The target is a MerR family transcriptional regulator from Enterococcus, possibly a single domain of it.

Target sequence: MKTKLKVSEMARLARINPRTLHYYDEIGLFQPNSKDENGYRYYSLDQLLDLGLILSLKELSMPLKEIQTALQGDAETMRNLLEAKRQTIDEKIQQLTNIKKIIERKAADLRLAAEKKKKNFPLHLEGTAGGIFLP

Starting minibinder sequence: PSKKEELLEDLEELIEIADEIEGEEDEDEIDEFIKLTAKISKYKELSDELTSELLDIAPAFLEDGVDDPEIKEQSIKNLRELIEKVKQ

All structures and binding effects described here are computed, and none has been tested by experiment.

The first design carries Leu55Phe in the binder's third helix, and predicted binding is greatly reduced. Leu55 packs against target Ile27 and makes a backbone hydrogen bond to target Tyr23. With phenylalanine, no reliable bound arrangement emerges, which suggests that the rigid ring is too bulky for this site. The starting sequence remains the running best.

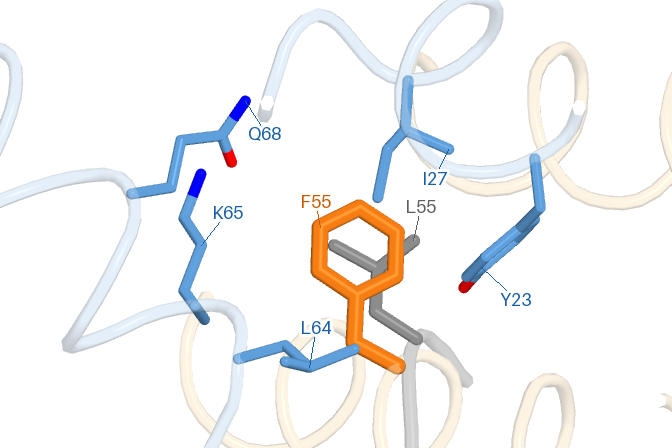
Leu55Phe near target Tyr23, Ile27, Leu64 and Lys65, with the old side chain in gray, the new one in orange and target residues in blue. These views use one predicted model apiece and draw its polar contacts as dashes; the description keeps to bonds found in a majority of the models.

Ile76Lys, in the fourth helix, leaves predicted binding essentially unchanged. Neither side chain makes a lasting contact with the target. Binder Asp48 gains packing against target Lys65, but this brings no evident advantage, and the substitution is not kept.

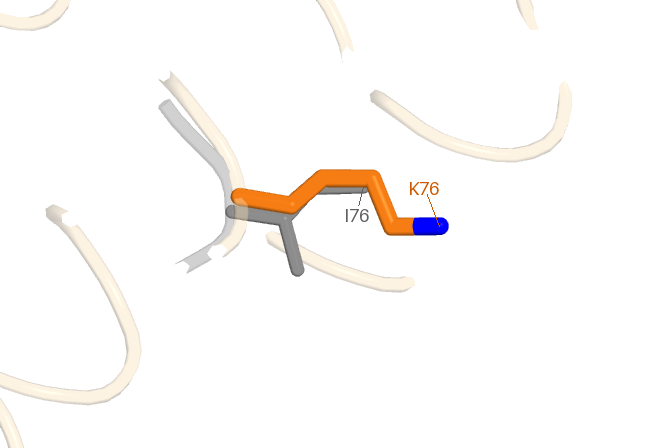
Ile76Lys, with no target residue close enough to be drawn.

Combining Ile30Val with Leu55Phe gives much weaker predicted binding. Ile30, in the second helix, only grazes target Arg19, whereas Leu55 engages target Tyr23 and Ile27. The complex can no longer be modeled with confidence. Leu55Phe does this on its own, so the design reveals little about valine at position 30, and both substitutions are dropped.

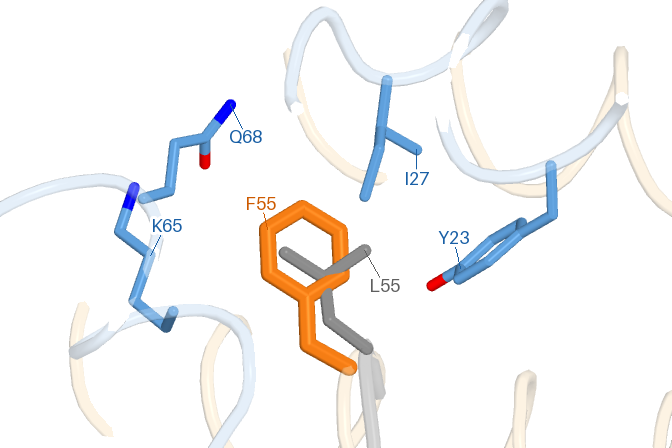
Leu55Phe near target Tyr23, Ile27, Lys65 and Gln68.

Ile34Arg together with Ser52Lys is expected to reduce affinity sharply. Ile34, in the second helix, lies against target His22, Tyr23 and Glu26, and Ser52, in the third, rests on target Lys65. The design has no dependable docked position and is set aside. Arginine may disturb a close-packed patch, and the new lysine may repel Lys65, but their effects cannot be separated.

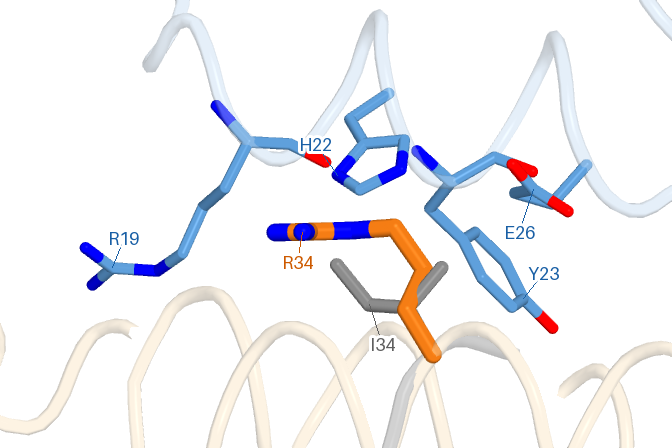
Ile34Arg laid onto the earlier design's pose, beside target Arg19, His22, Tyr23 and Glu26.

With Leu62Phe in the third helix, predicted binding is improved. Leucine packs on target Tyr23 and forms a backbone hydrogen bond to target Arg19. Phenylalanine preserves these interactions and also packs against Arg19. An aromatic face is a good partner for arginine's long, flat-tipped side chain, which may explain the gain in this setting. This design becomes the running best.

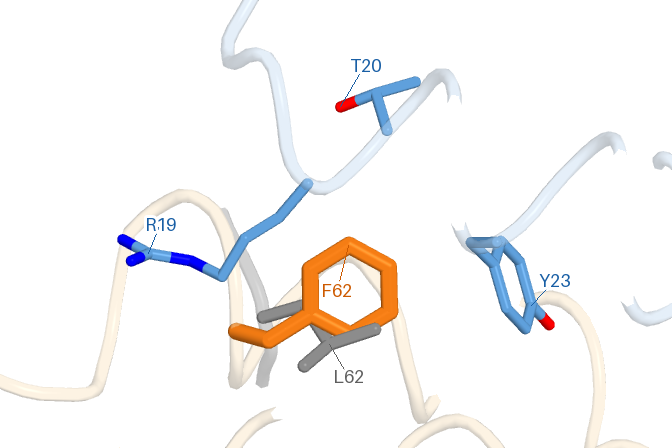
Leu62Phe beside target Arg19, Thr20 and Tyr23.

Predicted binding is about the same after Asp31Glu in the second helix. Both acids hydrogen-bond to target His22 and pack against it. The longer glutamate also approaches the like charge of target Glu26, while binder Glu63 gains a backbone hydrogen bond to target Asn17. These changes may offset each other, and Asp31 stays.

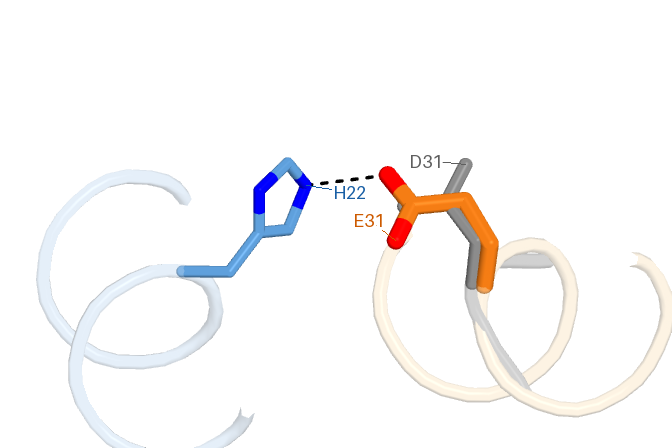
Asp31Glu beside target His22.

Asn78Asp, in the fourth helix, makes no appreciable difference to predicted binding. Neither the amide nor the acid has a steady partner on the target. Elsewhere, a backbone hydrogen bond to target Arg19 appears at binder Glu24 and disappears at Phe62, and binder Ala38 loses contact with target Ile27. The running best is unchanged.

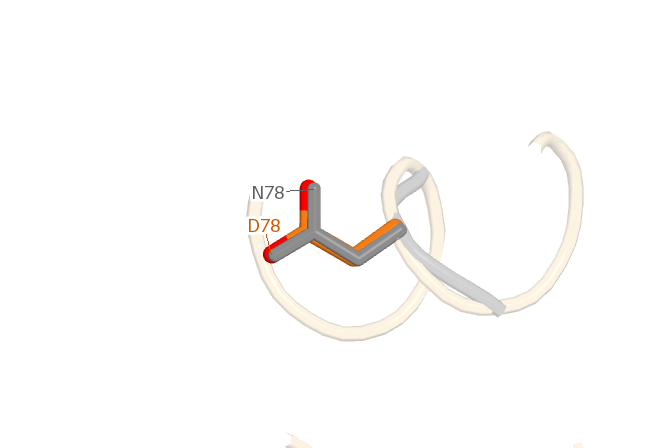
Asn78Asp, with no target residue within drawing range.

Predicted binding is weaker with Ile34Met. In the running best, isoleucine packs on target Tyr23 and Glu26; methionine keeps Tyr23 but trades Glu26 for Arg19. Binder Asp31 also loses its hydrogen bond to target His22 and comes close to the negative charge of Glu26. Hydrophobic character alone appears insufficient here, perhaps because a flexible, unbranched chain seats the helix differently. Ile34 is retained.

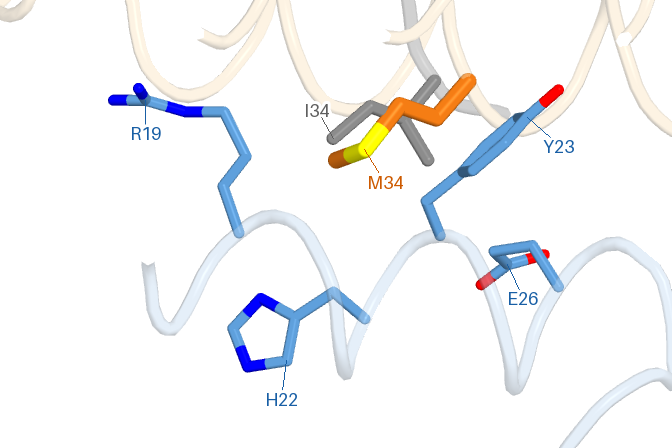
Ile34Met among target Arg19, His22, Tyr23 and Glu26.

Glu24Asp, in the loop before the second helix, leaves predicted binding roughly where it was. The shorter acid maintains the salt bridge to target Arg19 and adds a backbone hydrogen bond to it. Binder Glu27 also pairs with Arg19, while Ala38 loses its packing on target Ile27. Either acid seems to serve in this loop, and the substitution is not adopted.

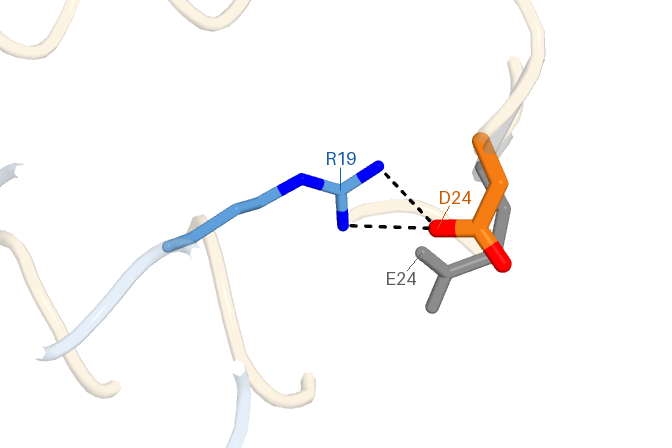
Glu24Asp beside target Arg19.

The pair Lys35Ile and Asp56Tyr greatly reduces predicted binding. Lys35, in the second helix, only brushes target His22 and Glu26. Asp56, in the third, hydrogen-bonds to the backbone of target Leu64, a role well suited to a short carboxylate. Replacing it with a large ring could explain why no convincing complex is obtained, although Lys35Ile may contribute. Neither is carried forward.

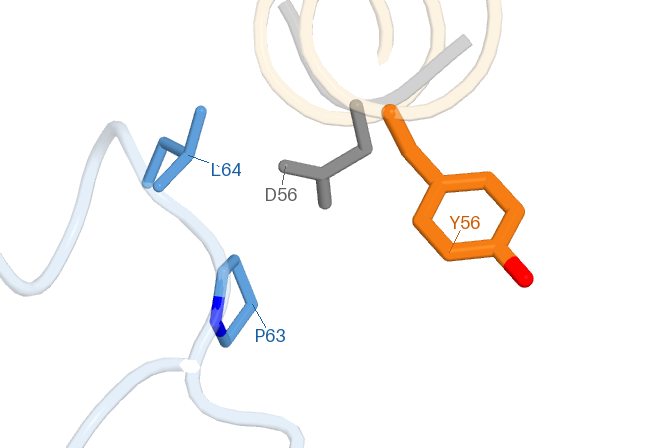
Asp56Tyr beside target Pro63 and Leu64.

Phe62Tyr is expected to reduce affinity substantially. Phenylalanine packs against target Arg19 and Tyr23, but with tyrosine the binder's placement becomes uncertain. The only chemical difference is a hydroxyl group, which may lack room or be buried without a hydrogen-bonding partner. The running best keeps Phe62.

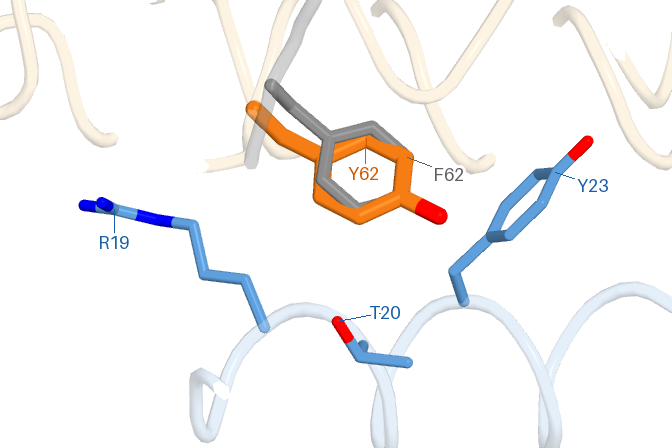
Phe62Tyr beside target Arg19, Thr20 and Tyr23.

When Ala38Tyr is paired with Glu63Leu, predicted binding is far weaker. Ala38, in the second helix, fits against target Glu26 and Ile27. Glu63, in the third, hydrogen-bonds to target Thr20 and forms a salt bridge with target Lys58. The new design yields no trustworthy pose and is discarded. Crowding by tyrosine, the loss of charge pairing with leucine, or both could be responsible.

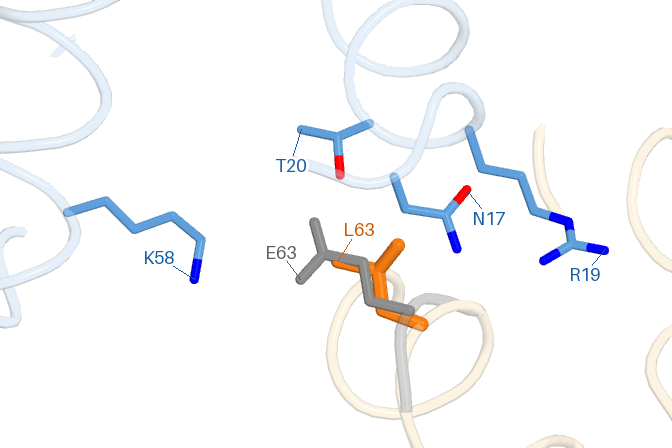
Glu63Leu near target Asn17, Arg19, Thr20 and Lys58.

Ile34Val reduces predicted binding. Valine still packs on target Tyr23 and touches His22, but it loses isoleucine's contact with target Glu26. It has the same branching near the backbone and is one carbon smaller, so the result suggests that reach matters as well as shape. Isoleucine stays in place.

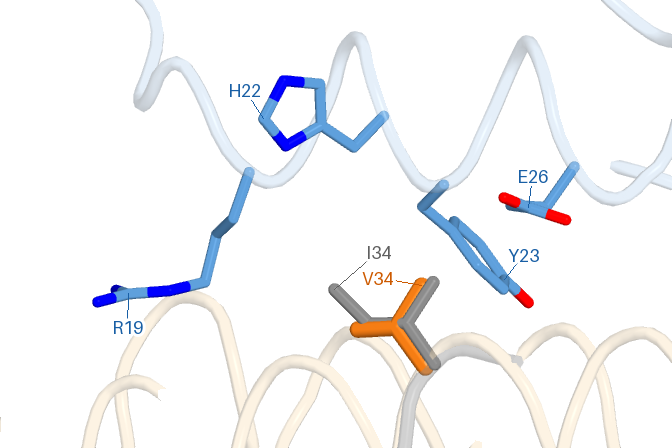
Ile34Val among target Arg19, His22, Tyr23 and Glu26.

With Ile34Gln, predicted binding is much weaker. Glutamine keeps the packing on target Tyr23 and hydrogen-bonds to the backbone of target Arg19. However, the contact with target Glu26 is lost, as is the hydrogen bond from binder Asp31 to target His22. The new polar interaction apparently cannot make up for a well-fitted nonpolar side chain, and the running best stands.

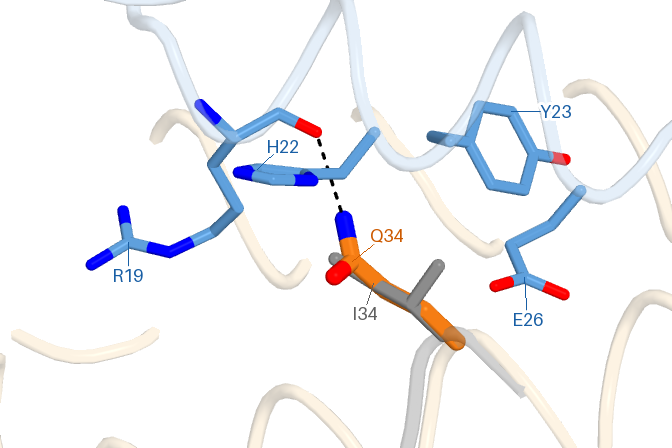
Ile34Gln among target Arg19, His22, Tyr23 and Glu26.

Pro59Asp, in the third helix, is expected to enhance affinity. Proline packs only on target Tyr23. Aspartate instead forms a salt bridge with target Lys58, hydrogen-bonds to target Tyr24 and packs against Lys58 and Leu64. Farther along, binder Val66 packs on target Arg19 and Asp67 forms a salt bridge with it, while the Ala38 contact with target Ile27 and the Glu63 hydrogen bond to target Thr20 are lost.

The likely benefit is that a carboxylate satisfies polar groups that proline cannot; restoring a backbone NH may also help the helix. This design, carrying Phe62 and Asp59, becomes the running best.

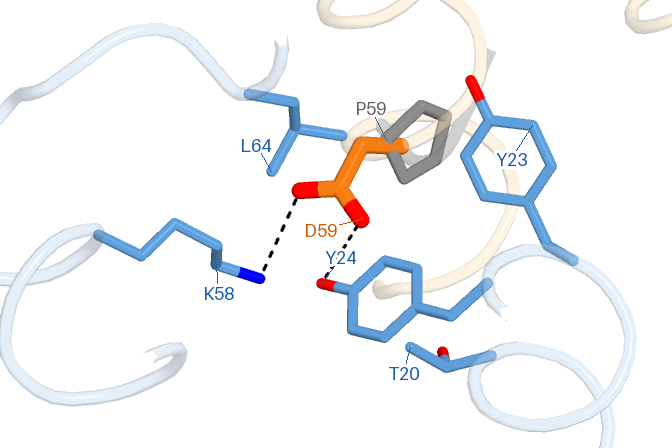
Pro59Asp near target Thr20, Tyr23, Tyr24, Lys58 and Leu64.

Predicted binding is greatly reduced by Ile34His combined with Glu63Tyr. Before the change, Ile34 packs on target His22, Tyr23 and Glu26, and Glu63 pairs with target Lys58. Afterward, no well-defined complex is predicted. Histidine may fit poorly, as other replacements for Ile34 appear to, and tyrosine cannot form the salt bridge. Their shares of the loss are unknown, and neither is kept.

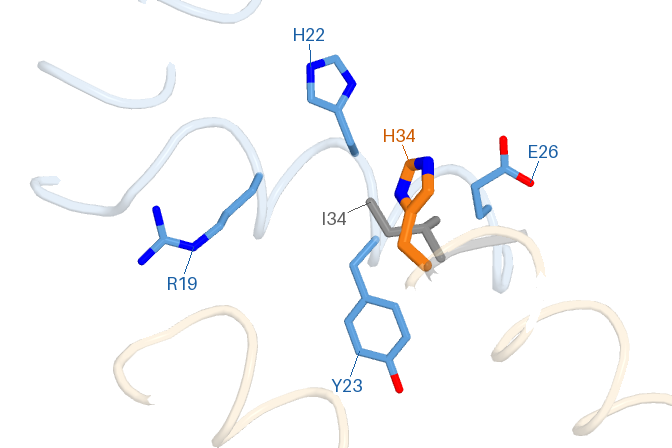
Ile34His among target Arg19, His22, Tyr23 and Glu26.

Phe62Leu together with Ile71Val gives stronger predicted binding. The restored leucine keeps the backbone hydrogen bond to target Arg19 and the packing on Tyr23, but gives up packing on Arg19. Position 71, in the fourth helix, has no sustained target contact with either residue. Binder Asp59 now also packs on Tyr23.

The contacts do not clearly explain the gain, and neither substitution can be credited alone. Phenylalanine's earlier advantage may depend on its surroundings, which now include Val66 and Asp67 against target Arg19. Both substitutions enter the running best.

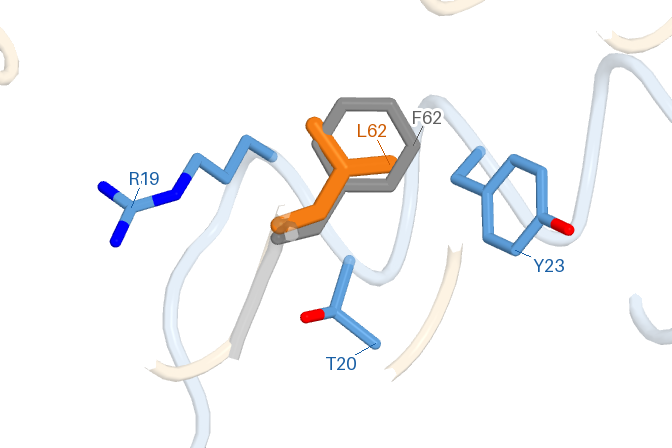
Phe62Leu beside target Arg19, Thr20 and Tyr23.

Leu55Ala with Glu63Ile is expected to reduce affinity markedly. Alanine preserves the backbone hydrogen bond to target Tyr23 but no longer reaches Ile27. Isoleucine gives up the salt bridge to target Lys58 and makes only glancing contact with Arg19, Thr20 and Lys58. Packing of binder Asp48 on target Lys65 and of Asp59 on Tyr23 also disappears. Lost nonpolar contact and lost charge pairing could both contribute, and the pair is not retained.

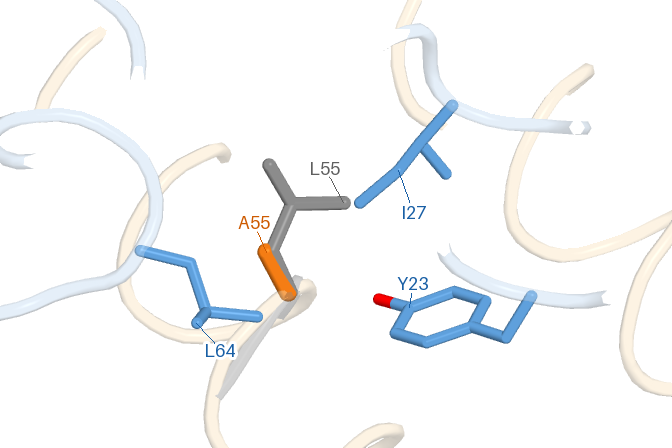
Leu55Ala near target Tyr23, Ile27 and Leu64.

The best design overall differs from the start by Pro59Asp and Ile71Val, with position 62 back to leucine. Its predicted binding is much stronger than that of the start, and its interface is modeled with confidence.

Final minibinder sequence: PSKKEELLEDLEELIEIADEIEGEEDEDEIDEFIKLTAKISKYKELSDELTSELLDIADAFLEDGVDDPEVKEQSIKNLRELIEKVKQ

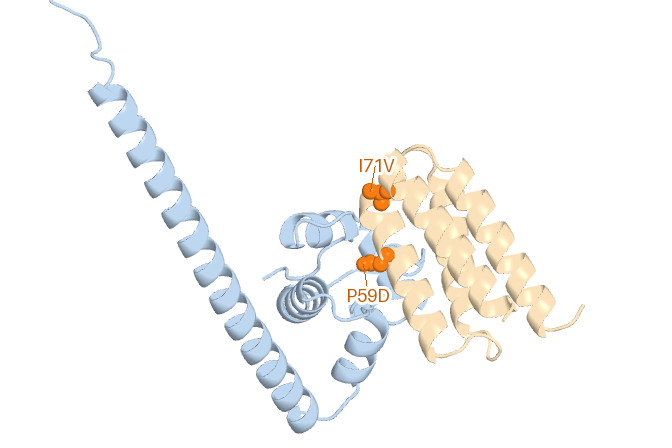
The final complex, with the target in pale blue, the binder in pale orange and the side chains that differ from the start as orange spheres.

The predictions favor a binder whose second and third helices fit closely around target Tyr23, using Ile34, Thr37, Leu55, Ala58, Asp59 and Leu62. Isoleucine is preferred at position 34 over methionine, valine and especially glutamine. Position 55 suits leucine, which reaches target Ile27, and does not tolerate phenylalanine. Position 62 accepts leucine or phenylalanine, depending on context, but not tyrosine.

Around this core, the predictions favor acids with specific partners: binder Asp59 at target Tyr24 and Lys58, Glu63 at Lys58, Asp67 at Arg19, and Asp56 at the Leu64 backbone. Removing the acid at 56 or 63, or enlarging Ala38 or Ser52, is best treated with caution, although those changes appear only in paired substitutions. Exchanging one acid for the other at binder positions 24 and 31 offers no expected gain, nor do the substitutions at 76 and 78, away from the interface.